Scientist: The target is a LysM domain-containing protein from the Bacteroidota/Chlorobiota group.

Target sequence: MIPLFLILKLYKQHSIICYIWIKLINNLKSNLVMVKAKYQSVLDLGQKLNIQDGDVSEENGTLKIKGVANTQYEKNLLWDEIKEIGGDNPSDIMADIKVADTSLYHKHTVKGGESLSKIAKHYYGDPMKYTAIFEANKNILKNPDVIHPDQELIIPNL

Starting minibinder: NRRRRGDRDEDPEEQEERQRRQNRIAEAIAEYIQKSKPNPEQAAAILQQLQDLQKNGLITNAQYVMLVTMLLAILAAQ

Predicted complex (target, then binder):
């Protein structure tokens, strides 16, 4: 016959363990949702960019994101958004973003009113680098001063 | 690096982008609070996080007040 005090001791210990687990689960659940909410615009951007093999999780109040961006430019867009939210060295997010196509920096569809120098300023921060774009697209560009809307240009890695 | 929320005159595009980001954060938190119906311990943790977000300019003061008010109303209804 098991003594009553032993039964009560086991029940009491089990109840304390359950209480501790419930508190831990509630804290993890709360922290996960809040850090995800903080970085929700990063997740929205990743969805807009069609990031492949995406995974979003949380560990110890840190948001962990994984995925494959199509180009280095799109990876940079995601990191720019992360830094706008969390600063230069955020401690509450870890991002492991790979690049699927490293043969180019990006593909650009020409919009009305653009020039190669404006496009170079956008992607490289330097309008003088338009020559790299021209050289990469000589199969469709005859003159660096003449581009047309809807042309698809390769933006090379520099 | 570029972490300068509201510490310089922004052009209209930068201001709109920052405001869109703030609105998205506030919306996501409001949705969480309403769905989870937090208890007092969870609410204390949420309040601290809301204060940090407002302090860092990730939500506006008006959004902070609205979210705190919502949280307190949910606690009172339980």
């Amino acid at each position: 016959m098991i003594p009553l005090f032993l039964i009560l001791k086991l029940y009491k210990q089990h109840s304390i363990i359950c209480y501790i687990w419930i508190k831990l689960i509630n804290n993890l659940k709360s922290n996960l949702v809040m850090v995800k909410a903080k970085y929700q615009s990063v997740l929205d951007l990743g969805q807009k960019l069609n990031i492949q093999d995406g995974d979003v999780s949380e560990e110890n109040g840190t948001l962990k994101i994984k995925g494959v961006a199509n180009t280095q430019y799109e990876k940079n867009l995601l990191w720019d958004e992360i830094k706008e939210i969390g600063g230069d060295n955020p401690s509450d997010i870890m991002a492991d973003i790979k690049v699927a196509d490293t043969s180019l920096y990006h593909k650009h569809t020409v919009k009305g009113g653009e020039s190669l120098s404006k496009i170079a300023k956008h992607y490289y921060g330097d309008p003088m680098k338009y020559t790299a774009i021209f050289e990469a697209n000589k199969n469709i560009l005859k003159n660096p001063d003449v581009i047309h809307p809807d042309q698809e240009l390769i933006i090379p890695n520099l | 690096n570029r972490r300068r929320r509201g510490d310089r005159d922004e052009d209209p595009e930068e201001q709109e982008e920052r405001q869109r980001r703030q609105n998205r954060i506030a919306e996501a938190i409001a949705e969480y609070i309403q769905k989870s119906k937090p208890n007092p311990e969870q609410a204390a943790a949420i309040l601290q996080q809301l204060q940090d977000l407002q302090k860092n300019g990730l939500i506006t003061n008006a959004q902070y007040v609205m979210l705190v008010t919502m949280l307190l109303a949910i606690l009172a209804a339980q």

Colleague: Every structure and every change in binding we discuss is a computed prediction, not a measurement.

Scientist: What does Arg21Tyr do, in the binder's first helix?

Colleague: Predicted binding is far weaker. Arg21 forms a salt bridge with the target's Glu81 and rests against its Glu84 and Ile85. With tyrosine, the model finds no reliable placement for the binder, plausibly because this acidic patch needs a positive partner. The starting design remains the baseline.

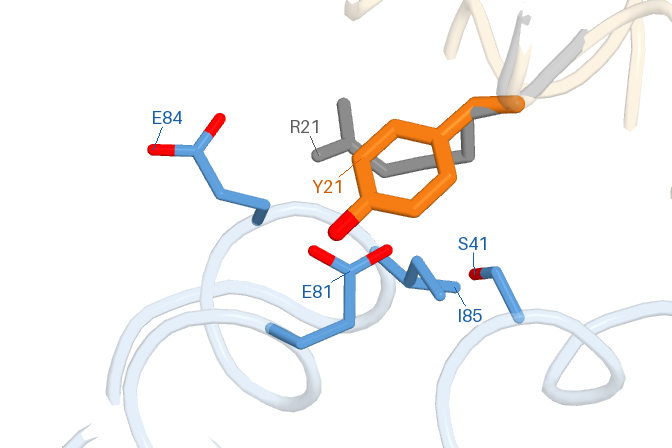
Arg21Tyr overlaid on the earlier pose, with the old side chain gray, the new one orange, and target Ser41, Glu81, Glu84 and Ile85 blue. The close-ups each come from a single predicted structure, whose polar contacts are dashed; only those that persist from model to model count as bonds in the text.

Scientist: And Leu58Met, in the loop after the second helix?

Colleague: The modelled interface deteriorates sharply. Leu58 lies against the target's Lys38 and Ile85, whereas the variant has no dependable docking position. Methionine is also hydrophobic, so leucine's branched, less flexible shape may be what matters.

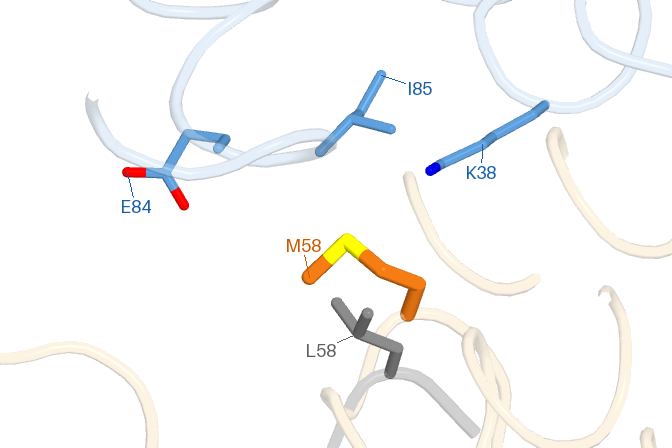
Leu58Met beside target Lys38, Glu84 and Ile85.

Scientist: What about Arg20Tyr, in the first helix?

Colleague: That is expected to enhance affinity. Arg20 has no lasting contact, but tyrosine leans on the target's Asp44 and hydrogen-bonds to it, while binder Arg21 gains contact with target Ser41. A rigid ring tipped with a hydroxyl seems to suit this spot. This variant becomes the baseline.

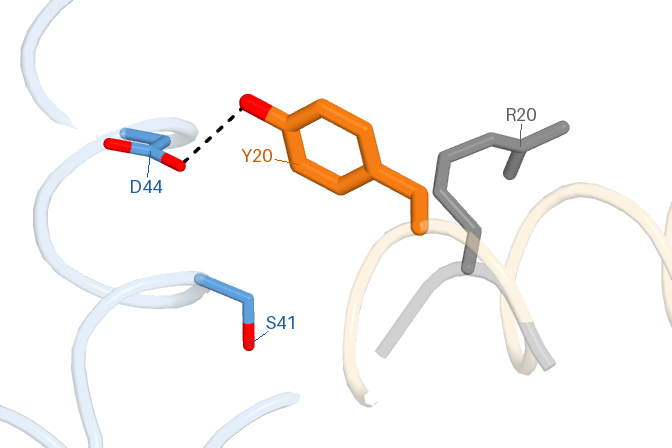
Arg20Tyr with target Ser41 and Asp44.

Scientist: How does the same swap fare one turn along, as Arg24Tyr?

Colleague: The modelled interaction gets much weaker. Arg24 lies along the target's Gln40 and makes a salt bridge to its Asp44. Tyrosine cannot supply that charge, which may be why the binder's position becomes uncertain. We keep Arg24.

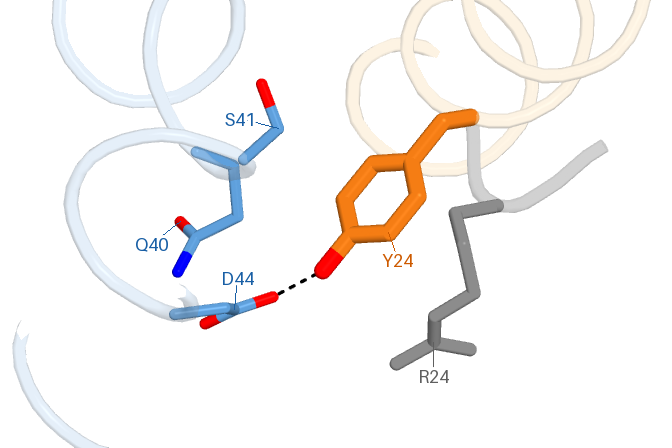
Arg24Tyr near target Gln40, Ser41 and Asp44.

Scientist: Back in the loop, what happens with Leu58Gln?

Colleague: By the model, this variant is far less likely to bind, and no clear complex emerges. A polar amide is probably a poor substitute against the target's Ile85 and the hydrocarbon stem of its Lys38. Together with the methionine result, this suggests that shape counts as well as greasiness.

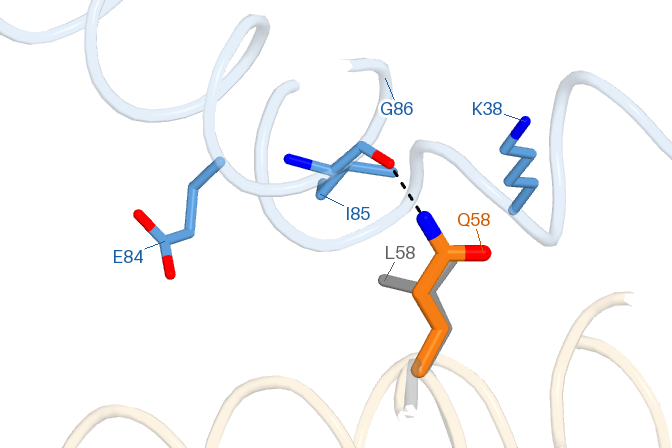
Leu58Gln alongside target Lys38, Glu84, Ile85 and Gly86.

Scientist: What of Arg2Glu/Ala28Glu/Ile29Tyr, spanning the opening loop and first helix?

Colleague: Predicted binding weakens greatly, leaving no trustworthy pose. In the baseline, Arg2 only grazes target Glu84, Ala28 sits on target Ala37, and Ile29 meets target Met34. Charge repulsion or crowding of that hydrophobic patch could be responsible, but the edits can't be separated. None is kept.

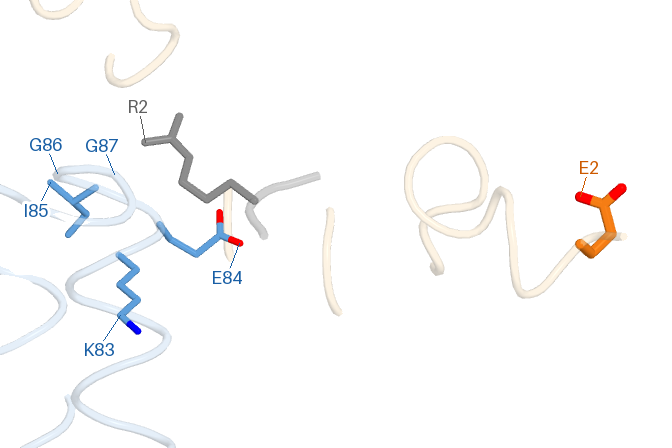
Arg2Glu overlaid on the earlier pose, near target Lys83 through Gly87.

Scientist: And Ala28Met/Tyr32Trp/Leu50Ser, across the first two helices?

Colleague: This is expected to reduce affinity severely. Before the edits, Ala28 touches target Ala37, Tyr32 covers target Ser30 and Val33, and Leu50 brushes target Met34. Afterwards the model can't settle on an arrangement. The larger side chains may not fit, or serine may remove hydrophobic support. The baseline stands.

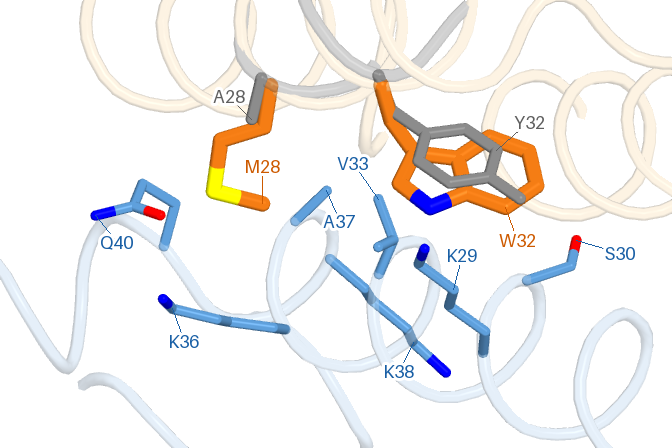
Ala28Met/Tyr32Trp overlaid on the earlier pose, with target residues including Ser30, Val33 and Ala37.

Scientist: What does Asn1Arg do at the binder's tip?

Colleague: Predicted binding is essentially unchanged. Asn1 has no regular partner, and arginine only skims the target's Asp80 and Lys83. A loose terminus probably gains little from such glancing contact, so Asn1 stays.

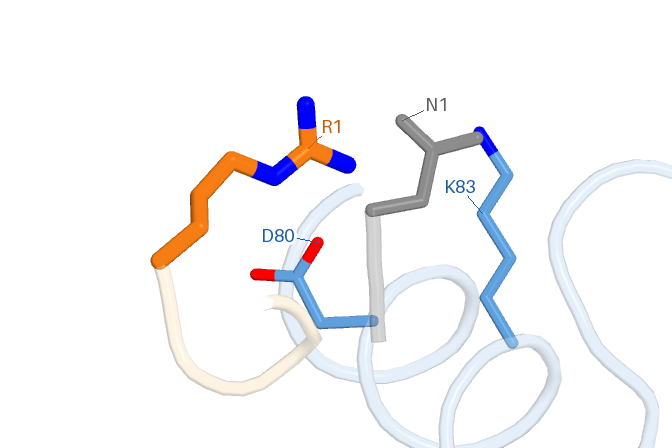
Asn1Arg near target Asp80 and Lys83, with the old binder overlaid on the new pose.

Scientist: How about Arg24Thr, in the first helix?

Colleague: The modelled interface deteriorates badly, and the binder has no well-defined seat. Threonine is neutral and probably too short to replace arginine's contacts with target Gln40 and Asp44. Since tyrosine also fares poorly, I infer that this position needs a long side chain with a positive end.

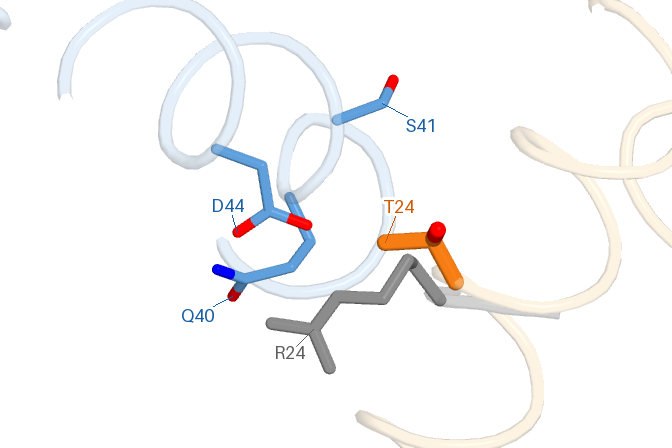
Arg24Thr facing target Gln40, Ser41 and Asp44.

Scientist: Further along that helix, what comes of Ile29Val?

Colleague: The modelled interaction gets stronger. Valine keeps isoleucine's contact with target Met34 and adds target Ala37. The binder shifts, and its Gln49 gains hydrogen bonds to the target backbone at Leu32 and Met34. Trimming one carbon may let the helices settle differently. Val29 joins Tyr20 in the baseline.

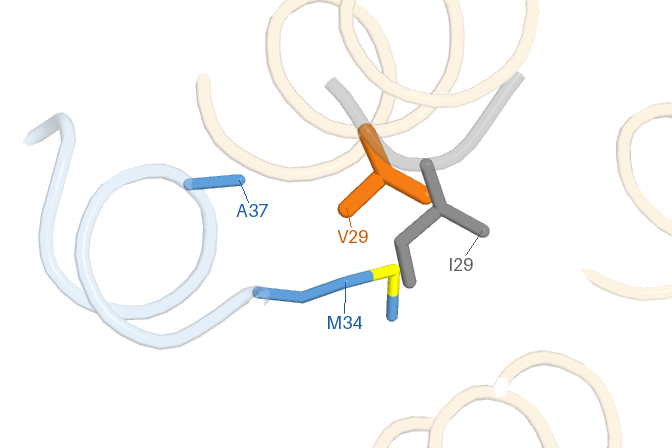
Ile29Val against target Met34 and Ala37.

Scientist: What about Tyr20Arg/Ala28Ile/Val29Ile, all in the first helix?

Colleague: Expected affinity stays about level. The pose moves, losing Tyr20's hydrogen bond to target Asp44 and Gln49's bonds to the target backbone. Ile28 retains alanine's contacts with target Ala37 and Gln40, Ile29 retains valine's, and binder Ile25 gains target Ala37. Since two helpful edits are undone without a net cost, Ile28 may compensate, though it isn't tested alone. The baseline doesn't change.

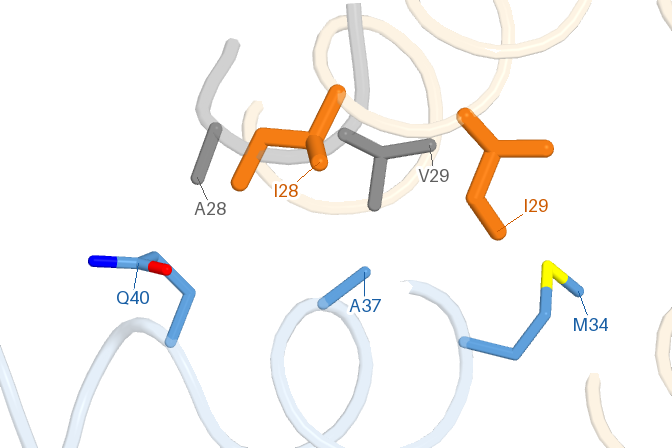
Ala28Ile/Val29Ile with target Met34, Ala37 and Gln40.

Scientist: And Arg21Ser/Leu50Glu/Leu53Met, in the first and second helices?

Colleague: Binding is much less likely, by the model, which offers no credible docking. In the baseline, Arg21 pairs with target Glu81, Leu50 contacts target Met34, and Leu53 rests on target Lys38. Losing the salt bridge would echo Arg21Tyr, but a charge beside Met34 could also hurt. All three are dropped.

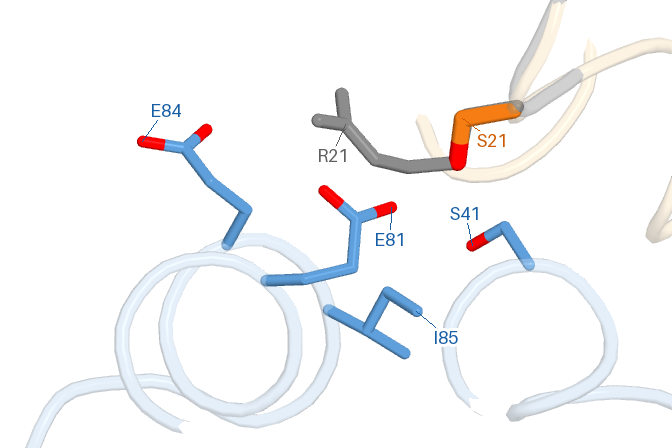
Arg21Ser overlaid on the earlier pose, among target Ser41, Glu81, Glu84 and Ile85.

Scientist: What does Gln49Tyr do in the second helix?

Colleague: Predicted binding is much weaker, with the binder's placement unresolved. Gln49 touches target Met34 and hydrogen-bonds to the backbone there and at target Leu32. In this setting, a bulky ring presumably can't reproduce the amide's bonds. The baseline keeps glutamine.

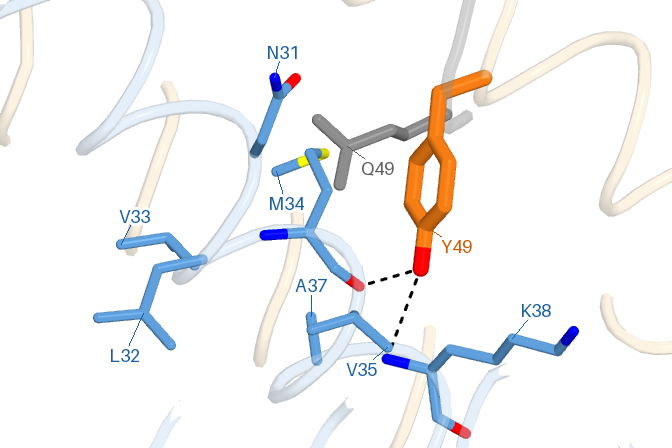
Gln49Tyr near target residues including Asn31, Leu32 and Met34.

Scientist: And Gln42Glu, near the start of that helix?

Colleague: The modelled interface deteriorates. Gln42 just brushes target Asn27, while glutamate settles against target Asn26 as the binder shifts. Those contacts don't explain the loss. The edit is left out.

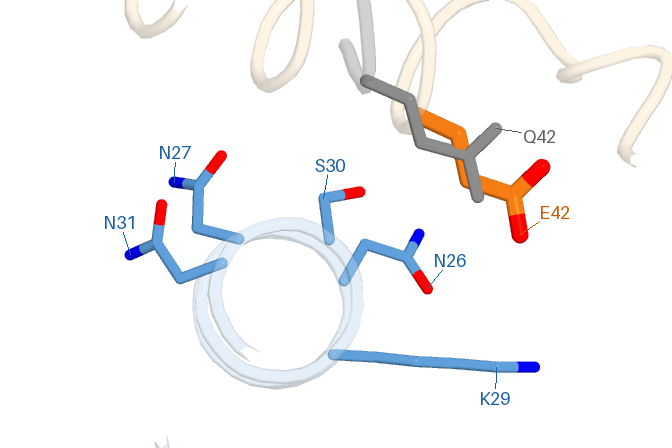
Gln42Glu with target Asn26, Asn27, Lys29, Ser30 and Asn31.

Scientist: How does Ala28Phe fare, in the first helix?

Colleague: It is expected to reduce affinity greatly, and no convincing complex appears. Alanine fits against the target's Ala37 and Gln40. Isoleucine is tolerated here in another combination, so there seems to be some room, but probably too little for a phenyl ring. Ala28 stays.

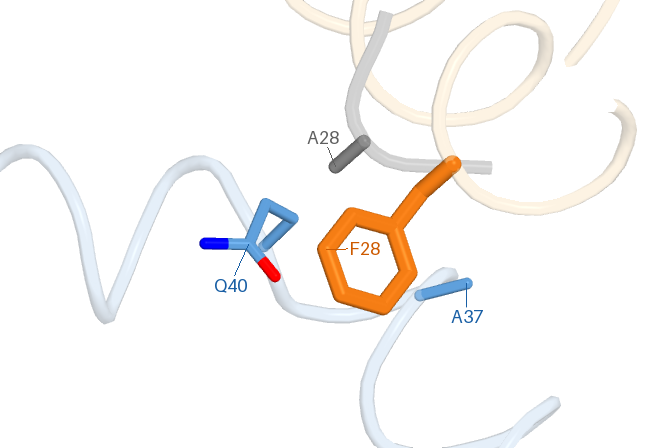
Ala28Phe opposite target Ala37 and Gln40.

Scientist: What about Gln42Met/Ala45Val/Ile46Thr, in the second helix?

Colleague: The modelled interaction weakens. Binder positions 42 and 45 merely trade faint contacts, but Ile46 sits on target Met34, whereas threonine only grazes target Ser30. As the pose changes, binder Tyr32 gains a hydrogen bond to that serine, and Gln49 loses its bonds to the target backbone. The losses around Met34 may outweigh the gain. We retain the baseline.

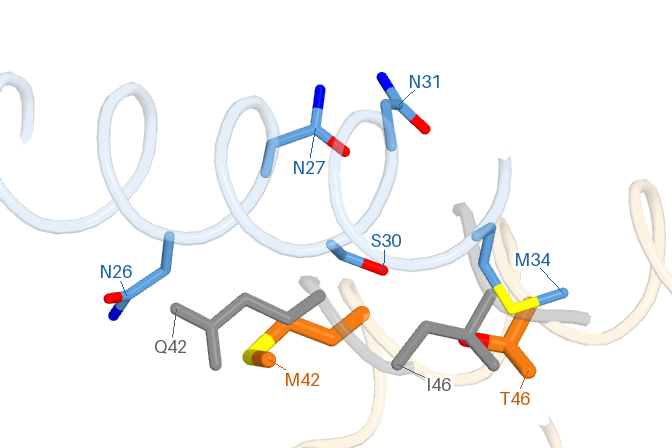
Gln42Met/Ile46Thr beside target Asn26, Asn27, Ser30, Asn31 and Met34.

Scientist: And Glu16Gln/Gln49Tyr/Leu53Tyr, across the first two helices?

Colleague: The modelled interface improves, making this the baseline. Binder position 16 has no persistent contact either way. Tyr49 gives up glutamine's backbone bonds but hydrogen-bonds to target Asn31 and lies against it and Met34. Tyr53 keeps leucine's contact with target Lys38, and also covers Met34 and bonds to its backbone. The binder shifts, so its Ile25 gains target Ala37 while its Leu58 leaves target Ile85.

Gln49Tyr alone is strongly unfavorable, so its effect depends on context. Tyr53 may take over the backbone bonding, though no variant isolates its contribution.

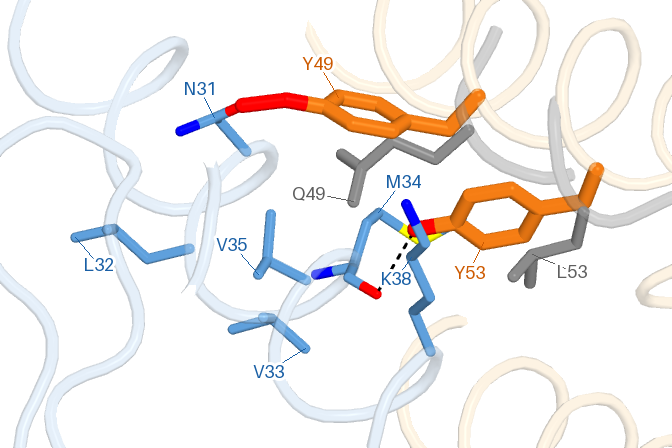
Gln49Tyr/Leu53Tyr with target residues including Asn31, Met34 and Lys38.

Scientist: Which design comes out best overall?

Colleague: This one, carrying Glu16Gln/Arg20Tyr/Ile29Val/Gln49Tyr/Leu53Tyr. Its predicted binding is far stronger than the starting design's, and its interface is modelled with confidence.

Final sequence: NRRRRGDRDEDPEEQQERQYRQNRIAEAVAEYIQKSKPNPEQAAAILQYLQDYQKNGLITNAQYVMLVTMLLAILAAQ

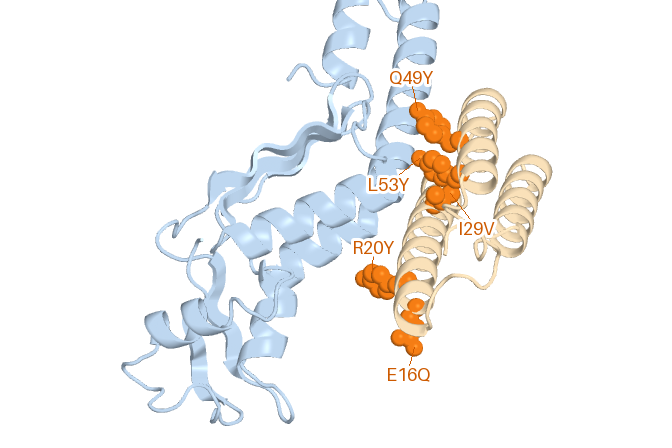
The whole final complex, with the target pale blue, the binder pale orange, and side chains that differ from the start as orange spheres.

Scientist: So what does this target want from a binder?

Colleague: The predictions favor arginines at binder positions 21 and 24, paired with the target's Glu81 and Asp44, and a tyrosine at 20 that also bonds to Asp44. They favor hydrophobic cover for target Met34 from Val29, Ile46 and Leu50, with Ile25 and a compact residue at 28 against target Ala37, and leucine at 58 against target Lys38. Around that patch, binder tyrosines 32, 49 and 53 combine packing with hydrogen bonds to the target's Ser30, Asn31 and Met34 backbone, respectively.

They argue against neutral replacements for either arginine, phenylalanine at 28, methionine or glutamine at 58, glutamate at 42, and tyrosine at 49 without its accompanying edits. Polar residues at 46 and 50 also look unfavorable, though that evidence comes only from combined edits.